The target is a response regulator, a signalling protein with a CheY-like receiver domain and a winged-helix DNA-binding domain. The sequence used here corresponds to the receiver portion.

Target sequence: MKNLAKTILLVEDNSDDEELTRIAFEESRLANELVVVRDGEEALDYLFGTGRHAGRDLDNMPQLILLDLKLPKVNGHEVLERIRADARTRYIPVVVLTTSSEESDLLGSYDLGANSFIQKPVDFVSFIEAVRQVGAYWLVLNANAPH

The starting minibinder, 72 residues long: SEAEAEFYWILNNMPFSPASRQILRELLEASKRFLERIRKRVSKERYEQIRERIWEYLVLFALRQLAEDANQ

Folding the sequences together gives this model.
Amino acid sequence: MKNLAKTILLVEDNSDDEELTRIAFEESRLANELVVVRDGEEALDYLFGTGRHAGRDLDNMPQLILLDLKLPKVNGHEVLERIRADARTRYIPVVVLTTSSEESDLLGSYDLGANSFIQKPVDFVSFIEAVRQVGAYWLVLNANAPH
Amino acid sequence: SEAEAEFYWILNNMPFSPASRQILRELLEASKRFLERIRKRVSKERYEQIRERIWEYLVLFALRQLAEDANQ
Repeated sequence: MKNLAKTILLVEDNSDDEELTRIAFEESRLANELVVVRDGEEALDYLFGTGRHAGRDLDNMPQLILLDLKLPKVNGHEVLERIRADARTRYIPVVVLTTSSEESDLLGSYDLGANSFIQKPVDFVSFIEAVRQVGAYWLVLNANAPH
Repeated sequence: SEAEAEFYWILNNMPFSPASRQILRELLEASKRFLERIRKRVSKERYEQIRERIWEYLVLFALRQLAEDANQ
């Protein structure tokens, strides 16, 4: 019943990778809003309502975070650690975006607190599968059902 | 490709519910729209890698949907 928070947060500094992810999101026809931030500092500012995101309604947390670990300023490992350390954000599903299957295997062995991984580029079906794996897909769709 | 042929065989020959079959057709159509939108935005090699991965995922999605129908 509390699916009014309909944001998916994409943390991605590469404009080409962002574009592919945005196209995949648009073709998914999900009711969610895609919010894009371009580095780890902005990601933390968005999540915690500081900096350029001061005043953001912190009751409206993302239902899903797509996180590239290789980010300028504050890197994605630090972002993920901050997310898991704070009670306001530790429950949010995080899908880590990787550059190769070898990188994904290595990151998985470190127990970083990620819920799943996508090998970039993010395409339509990998995006849908990741949403399904973290359980967000049906919650979002059910919020839009007539019942 | 082998995955593409497998997806069509599964879609056409397996006992999906009408709702699941419609979901699979919509997913296929959306995947084709995605591929068309990115064709000019990536190299031919990257495009073919993405296309191959999409067909593999479509097969997995179809098999999962089939299992969910069997549990109805």

The site spanned two target helices and a neighboring loop. One helix offered Leu20, Ile23 and Ala24 amid the acidic Asp17, Glu19, Glu26 and Glu27. The loop, carrying Pro121 and Asp123, led into another helix beginning with Phe124 and Val125. The binder laid its second and third helices across this surface. All structures and binding outcomes here were predicted from modelled complexes, not measured.

## Design 1: S31F

With S31F, binding was predicted to be compromised. The binder's Ser31, in helix 2, only grazed the target's Phe124 and Val125. Those hydrophobic neighbors might seem to suit phenylalanine, but the variant could not be placed reliably on the target, perhaps for lack of room. The starting design remained the running best.

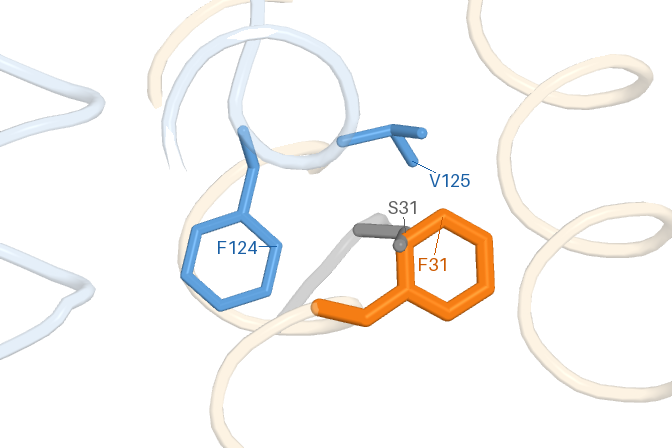
S31F beside target Phe124 and Val125, with the old side chain gray, the new one orange and target residues blue. Here and below, any dashes link polar atoms that lie close in one sampled model; a bond that most other predictions lack is treated as absent in the text.

## Design 2: R41K

Predicted engagement of the target intensified with R41K. Like the arginine before it, this helix 2 lysine lay against target Glu19 and Ile23 and formed a salt bridge with Glu19. Both side chains put a positive charge on a long stalk, and the unchanged contacts do not explain the gain. This became the running best.

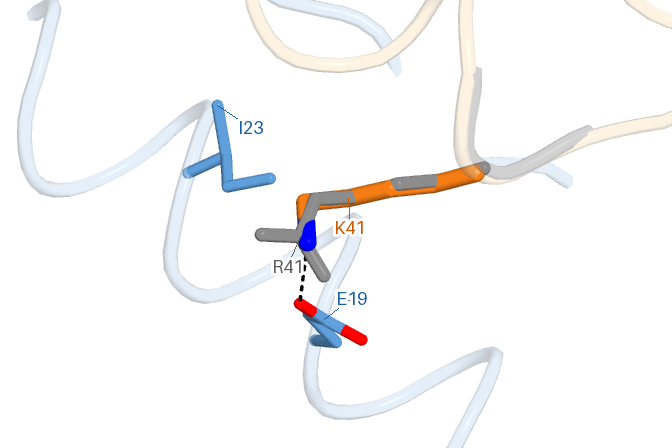
R41K with target Glu19 and Ile23.

## Design 3: R53T, I54Y, Y57S

For R53T, I54Y and Y57S together, the prediction was a loss of affinity. In binder helix 3, Arg53 had hydrogen-bonded to the target backbone at Gln119 and Pro121 and paired with Asp123, which the short threonine hardly reached. Tyr54 gave up isoleucine's packing against target Asp123, while Ser57 kept Val125 but lost Ser126. New contacts elsewhere, including a hydrogen bond from binder Gln65 to target Arg132, apparently did not compensate.

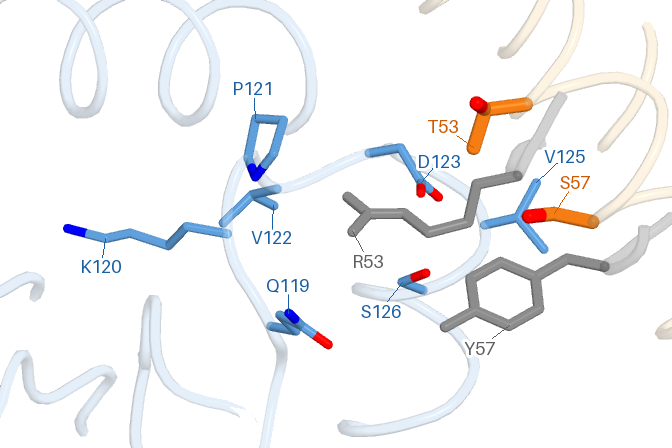
R53T and Y57S along target Gln119 to Asp123, Val125 and Ser126.

## Design 4: L27H, A30G, R33V

The computed outcome of L27H, A30G and R33V was a large loss of binding. In helix 2, the binder's Leu27 and Ala30 had covered target Phe124, and Arg33 had formed a salt bridge with target Glu27. No dependable complex emerged. Added polarity, glycine's tendency to loosen helices and the missing charge could each have contributed.

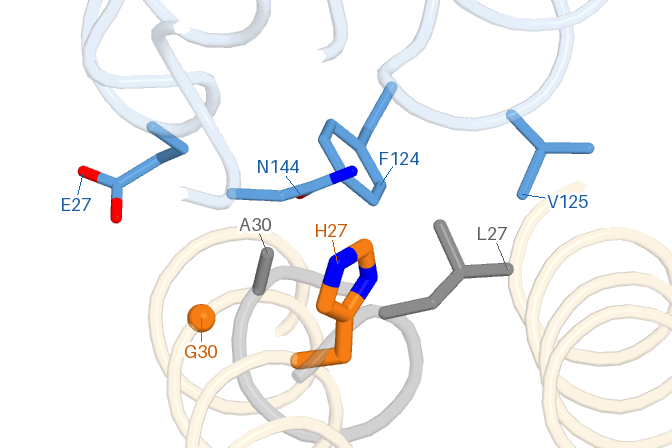
L27H and A30G near target Glu27, Phe124 and Val125.

## Design 5: S31M, F34M, R53K

Relative to the running best, the S31M, F34M and R53K variant was expected to bind far worse. It enlarged the binder's small Ser31, removed the Phe34 ring that rested on target Ile23, Ala24, Asp123 and Phe124, and replaced the arginine holding the target loop. Its placement was uncertain, and no single substitution could be blamed.

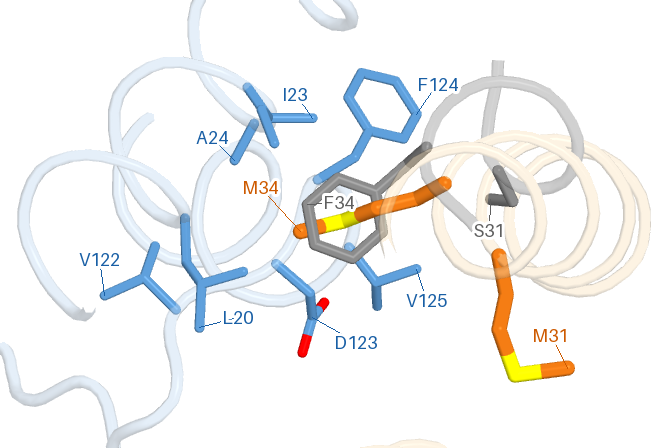
F34M and S31M among target Ile23, Ala24, Asp123, Phe124 and Val125.

## Design 6: S31F

As far as predicted binding went, S31F was strongly detrimental in the binder carrying Lys41. This time the complex could be modelled, and the ring merely brushed target Phe124, while binder Arg53 lost its hydrogen bond to the target's Gln119 backbone. The extra bulk may have disturbed the fit without adding useful packing.

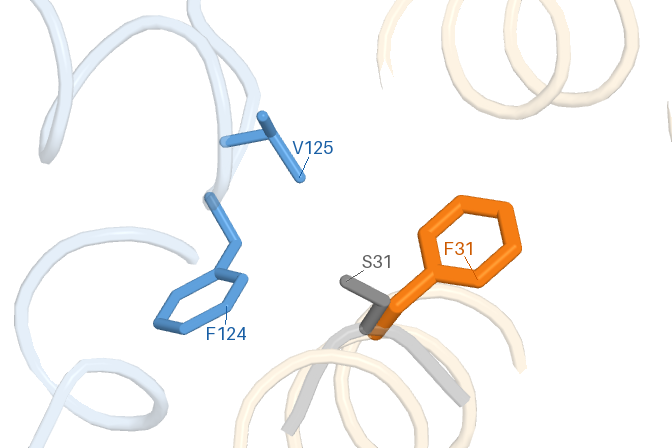
S31F next to target Phe124 and Val125.

## Design 7: R53Y

With R53Y, binding was expected to be severely compromised. The binder's arginine had donated hydrogen bonds to the target backbone at Gln119 and Pro121 while balancing the charge of Asp123. Tyrosine's lone, neutral hydroxyl cannot do all of that, which may be why no convincing bound arrangement appeared.

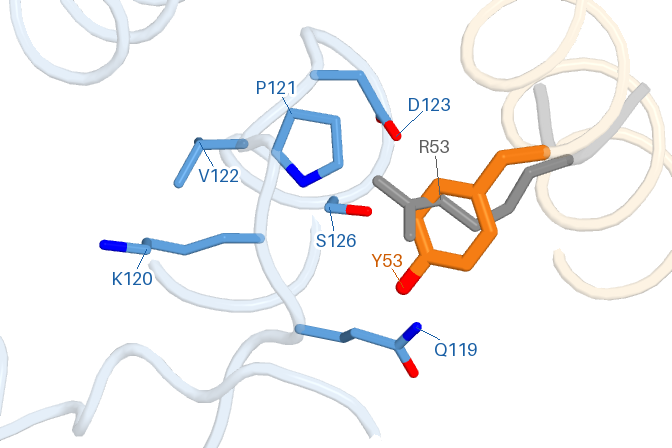
R53Y beside target Gln119, Pro121 and Asp123.

## Design 8: F34R, K41H, R46W

Modelled engagement waned sharply with F34R, K41H and R46W. These put a charge in place of the binder's well-packed Phe34, a mostly neutral histidine opposite target Glu19, and a bulky ring where Arg46, in helix 3, had skimmed target Asp17 and Pro121. The complex was too uncertain to reveal new contacts, and the three effects could not be separated.

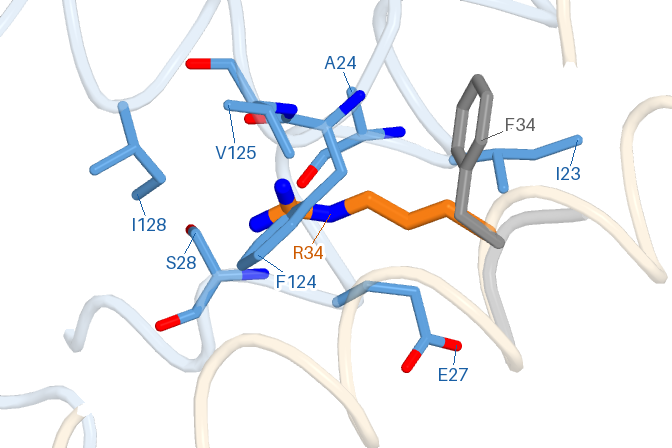
F34R, with the variant laid onto the earlier design's pose, near target Ile23, Ala24 and Phe124.

## Design 9: R53F

The prediction for R53F was a large loss of affinity. Phenylalanine offered neither side-chain hydrogen bonds for the target backbone nor a charge for Asp123, and the binder's position was left unresolved. As with tyrosine, a ring seemed a poor replacement for arginine's long polar reach.

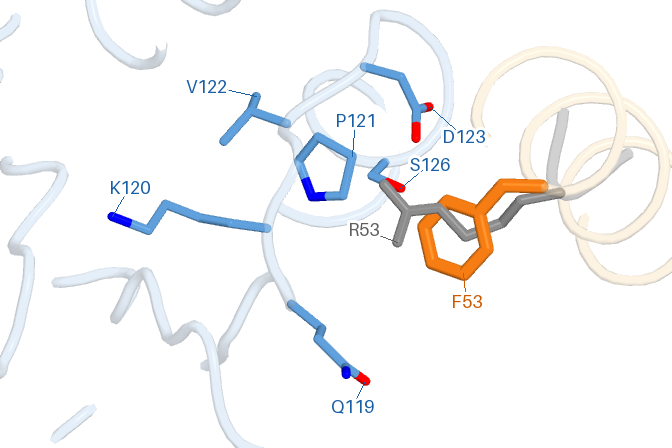
R53F facing target Gln119, Pro121 and Asp123.

## Design 10: F34I

The expected outcome of F34I was a steep loss of binding. The binder's Phe34 had spanned both target helices, touching Ile23 and Ala24 on one and Phe124 on the other. Isoleucine is also hydrophobic, but shorter and branched, and it yielded no trustworthy complex. Shape probably mattered here as well as oiliness.

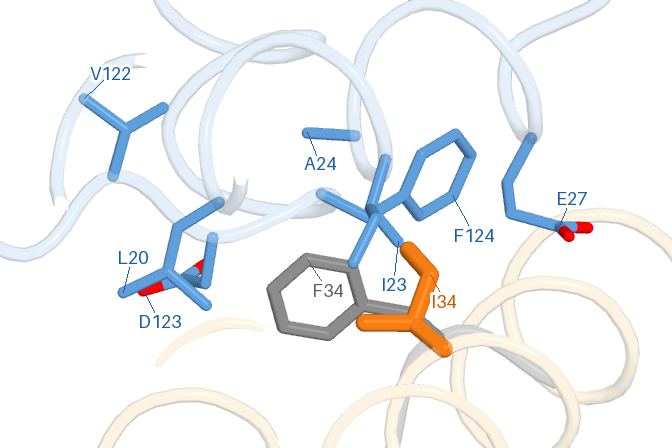
F34I among target Ile23, Ala24, Asp123 and Phe124.

## Design 11: Y57S

Relative to the running best, the Y57S variant was predicted to bind better. The binder's new serine still met target Val125 but let go of Ser126, and binder Arg64 no longer sat close to the like-charged target Arg132. Shedding bulk or easing that repulsion may have helped. The result also suggested that design 3 had suffered from its other substitutions. The running best now carried R41K and Y57S.

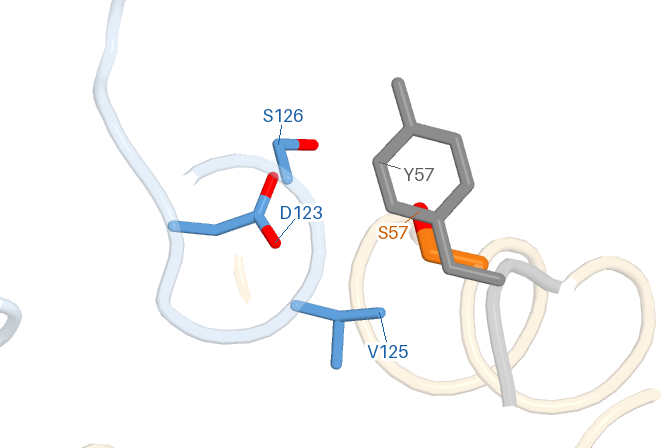
Y57S with target Asp123, Val125 and Ser126.

## Design 12: I50S

For predicted binding, I50S was highly detrimental. Ile50, in binder helix 3, had rested against target Pro121, which serine scarcely reached. Proline presents a nonpolar ring, and a small polar side chain probably left it poorly covered.

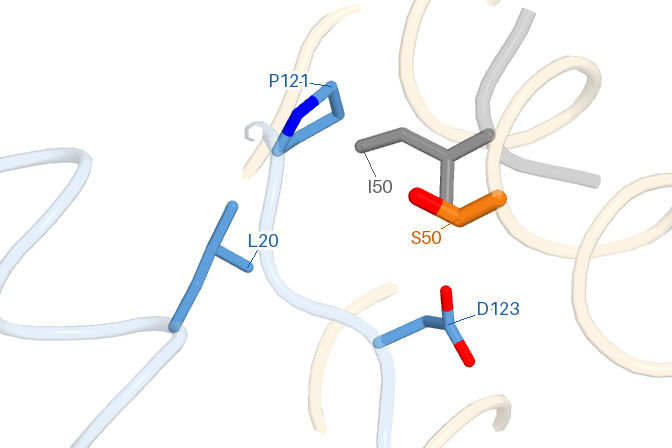
I50S near target Leu20, Pro121 and Asp123.

## Design 13: R33E

With R33E, modelled binding was badly compromised. The binder's Arg33 had packed against target Glu27 and formed a salt bridge with it, whereas glutamate set two negative charges side by side. That pairing appeared to matter more than relieving arginine's closeness to target Arg29.

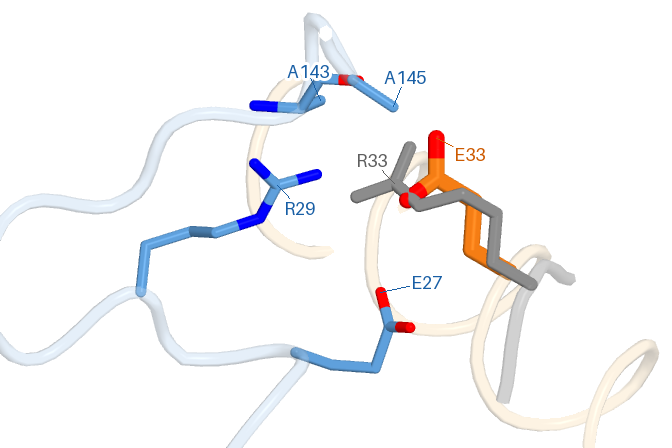
R33E beside target Glu27 and Arg29.

## Design 14: F34M

Computed engagement fell steeply with F34M alone. The binder's methionine touched the same target residues as phenylalanine had: Ile23, Ala24, Asp123 and Phe124. The contacts therefore do not explain the loss, though a flexible chain may fill this space less well than a flat, rigid ring.

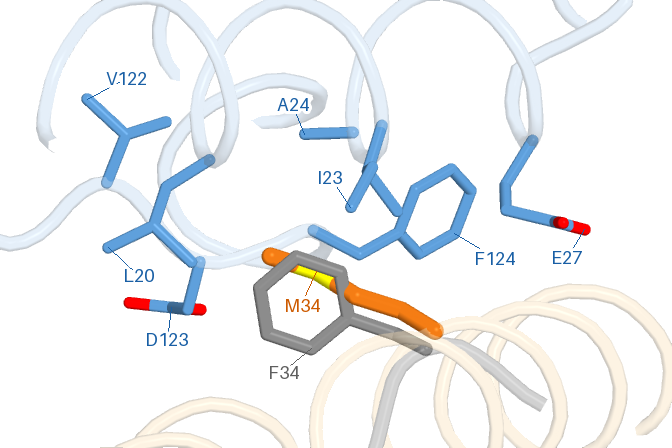
F34M amid target Ile23, Ala24, Asp123 and Phe124.

## Design 15: R53H

For R53H, the prediction was a loss of affinity. In the running best, Arg53 lay against target Pro121 and hydrogen-bonded to the backbone there and at Gln119. Histidine bonded to target Asp123 and Ser126 instead, apparently an inadequate trade for the hold on the backbone.

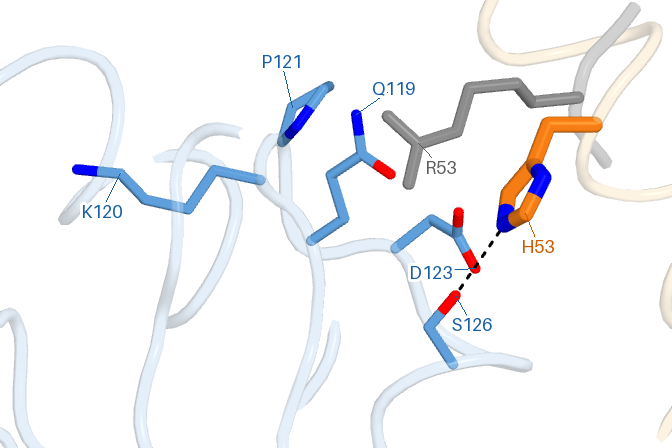
R53H with target Gln119, Pro121, Asp123 and Ser126.

## Design 16: K41R, I54T, S57E

The modelled outcome of K41R, I54T and S57E was an improvement in binding. The binder's restored Arg41 kept the salt bridge to target Glu19 but lost contact with Ile23. Thr54 only skimmed target Asp123 and Val125, where isoleucine had packed against Asp123, and Glu57 stayed against Val125.

Elsewhere, binder Leu27 gained contact with target Val125, and binder Ile50 with target Asp123. A smaller residue at 54 may have let the helices settle, but no substitution was isolated. All three were carried into the running best.

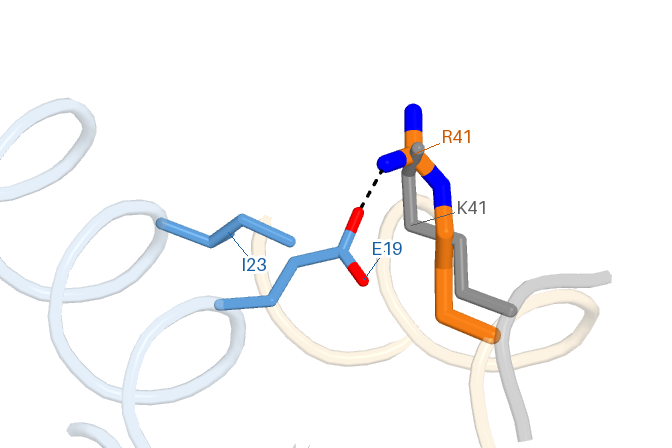
K41R beside target Glu19 and Ile23.

## Design 17: F61N

Relative to the running best, the F61N variant was expected to bind about the same. Phe61, in binder helix 3, had leaned on target Glu129, which asparagine hardly touched. A ring against a charged side chain seemingly contributed little. The substitution was not kept.

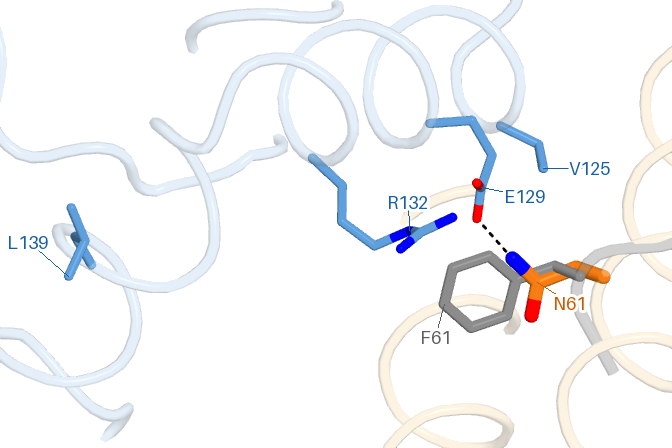
F61N near target Val125, Glu129 and Arg132.

## Design 18: I23L

As far as predicted binding went, I23L was roughly neutral. The binder's own Ile23, in helix 2, had no consistent contact with the target, while leucine reached target Leu141. This peripheral hydrophobic contact brought no clear benefit, and the running best stood.

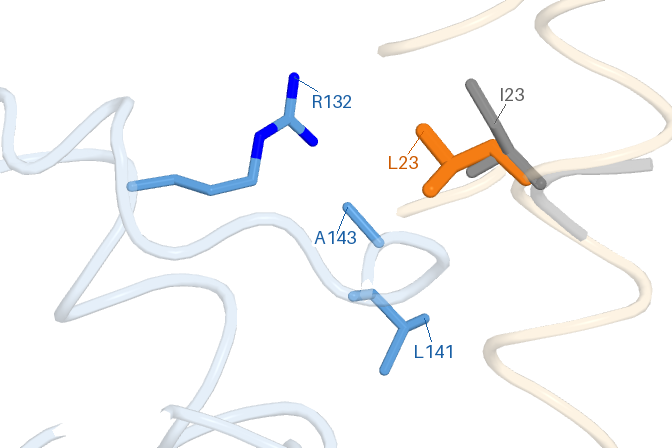
Binder I23L near target Arg132, Leu141 and Ala143.

## Design 19: S31F

With S31F added to this running best, binding was predicted to be greatly compromised. Like serine, the ring only grazed target Phe124 and Val125. Some contacts formed elsewhere, but binder Leu27, Gln49 and Ile50 lost their packing against target Val125, Pro121 and Leu20, respectively. In all three backgrounds, phenylalanine here seemed to upset the wider fit.

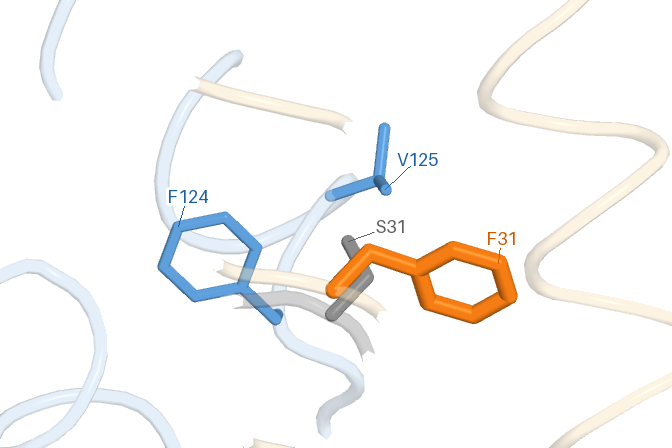
S31F alongside target Phe124 and Val125.

## The overall best

Design 16 ranked highest and was predicted to bind far better than the start. With Arg41 restored, it differed from the starting binder only by I54T and Y57E.

Final sequence: SEAEAEFYWILNNMPFSPASRQILRELLEASKRFLERIRKRVSKERYEQIRERTWEELVLFALRQLAEDANQ

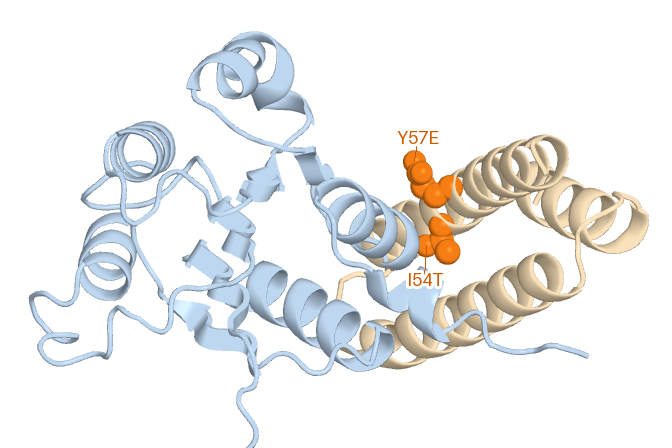
The final complex, with the target pale blue, the binder pale orange and the side chains changed by I54T and Y57E as orange spheres.

## What this target wants

The predictions favored a hydrophobic center, with binder Phe34 spanning the two target helices and Ile50 covering target Pro121. The binder's Leu27, Ala30, Ile38 and Leu58 extended that packing, though none was varied alone. Around the center, the predictions favored arginine at binder position 53 for the target backbone at Gln119 and Pro121, and at 33 for target Glu27. Binder Arg37, Arg46 and either arginine or lysine at 41 met the other acidic residues of that target helix.

Polar residues suited the binder near target Val125: serine ranked above tyrosine at 57, and the best design combined Glu57 with Thr54. Binder positions 23 and 61 tolerated the substitutions tried. The predictions argued against a bulky ring at 31, a negative charge at 33, a small polar residue at 50, a ring at 53, and replacing Phe34 even with isoleucine or methionine.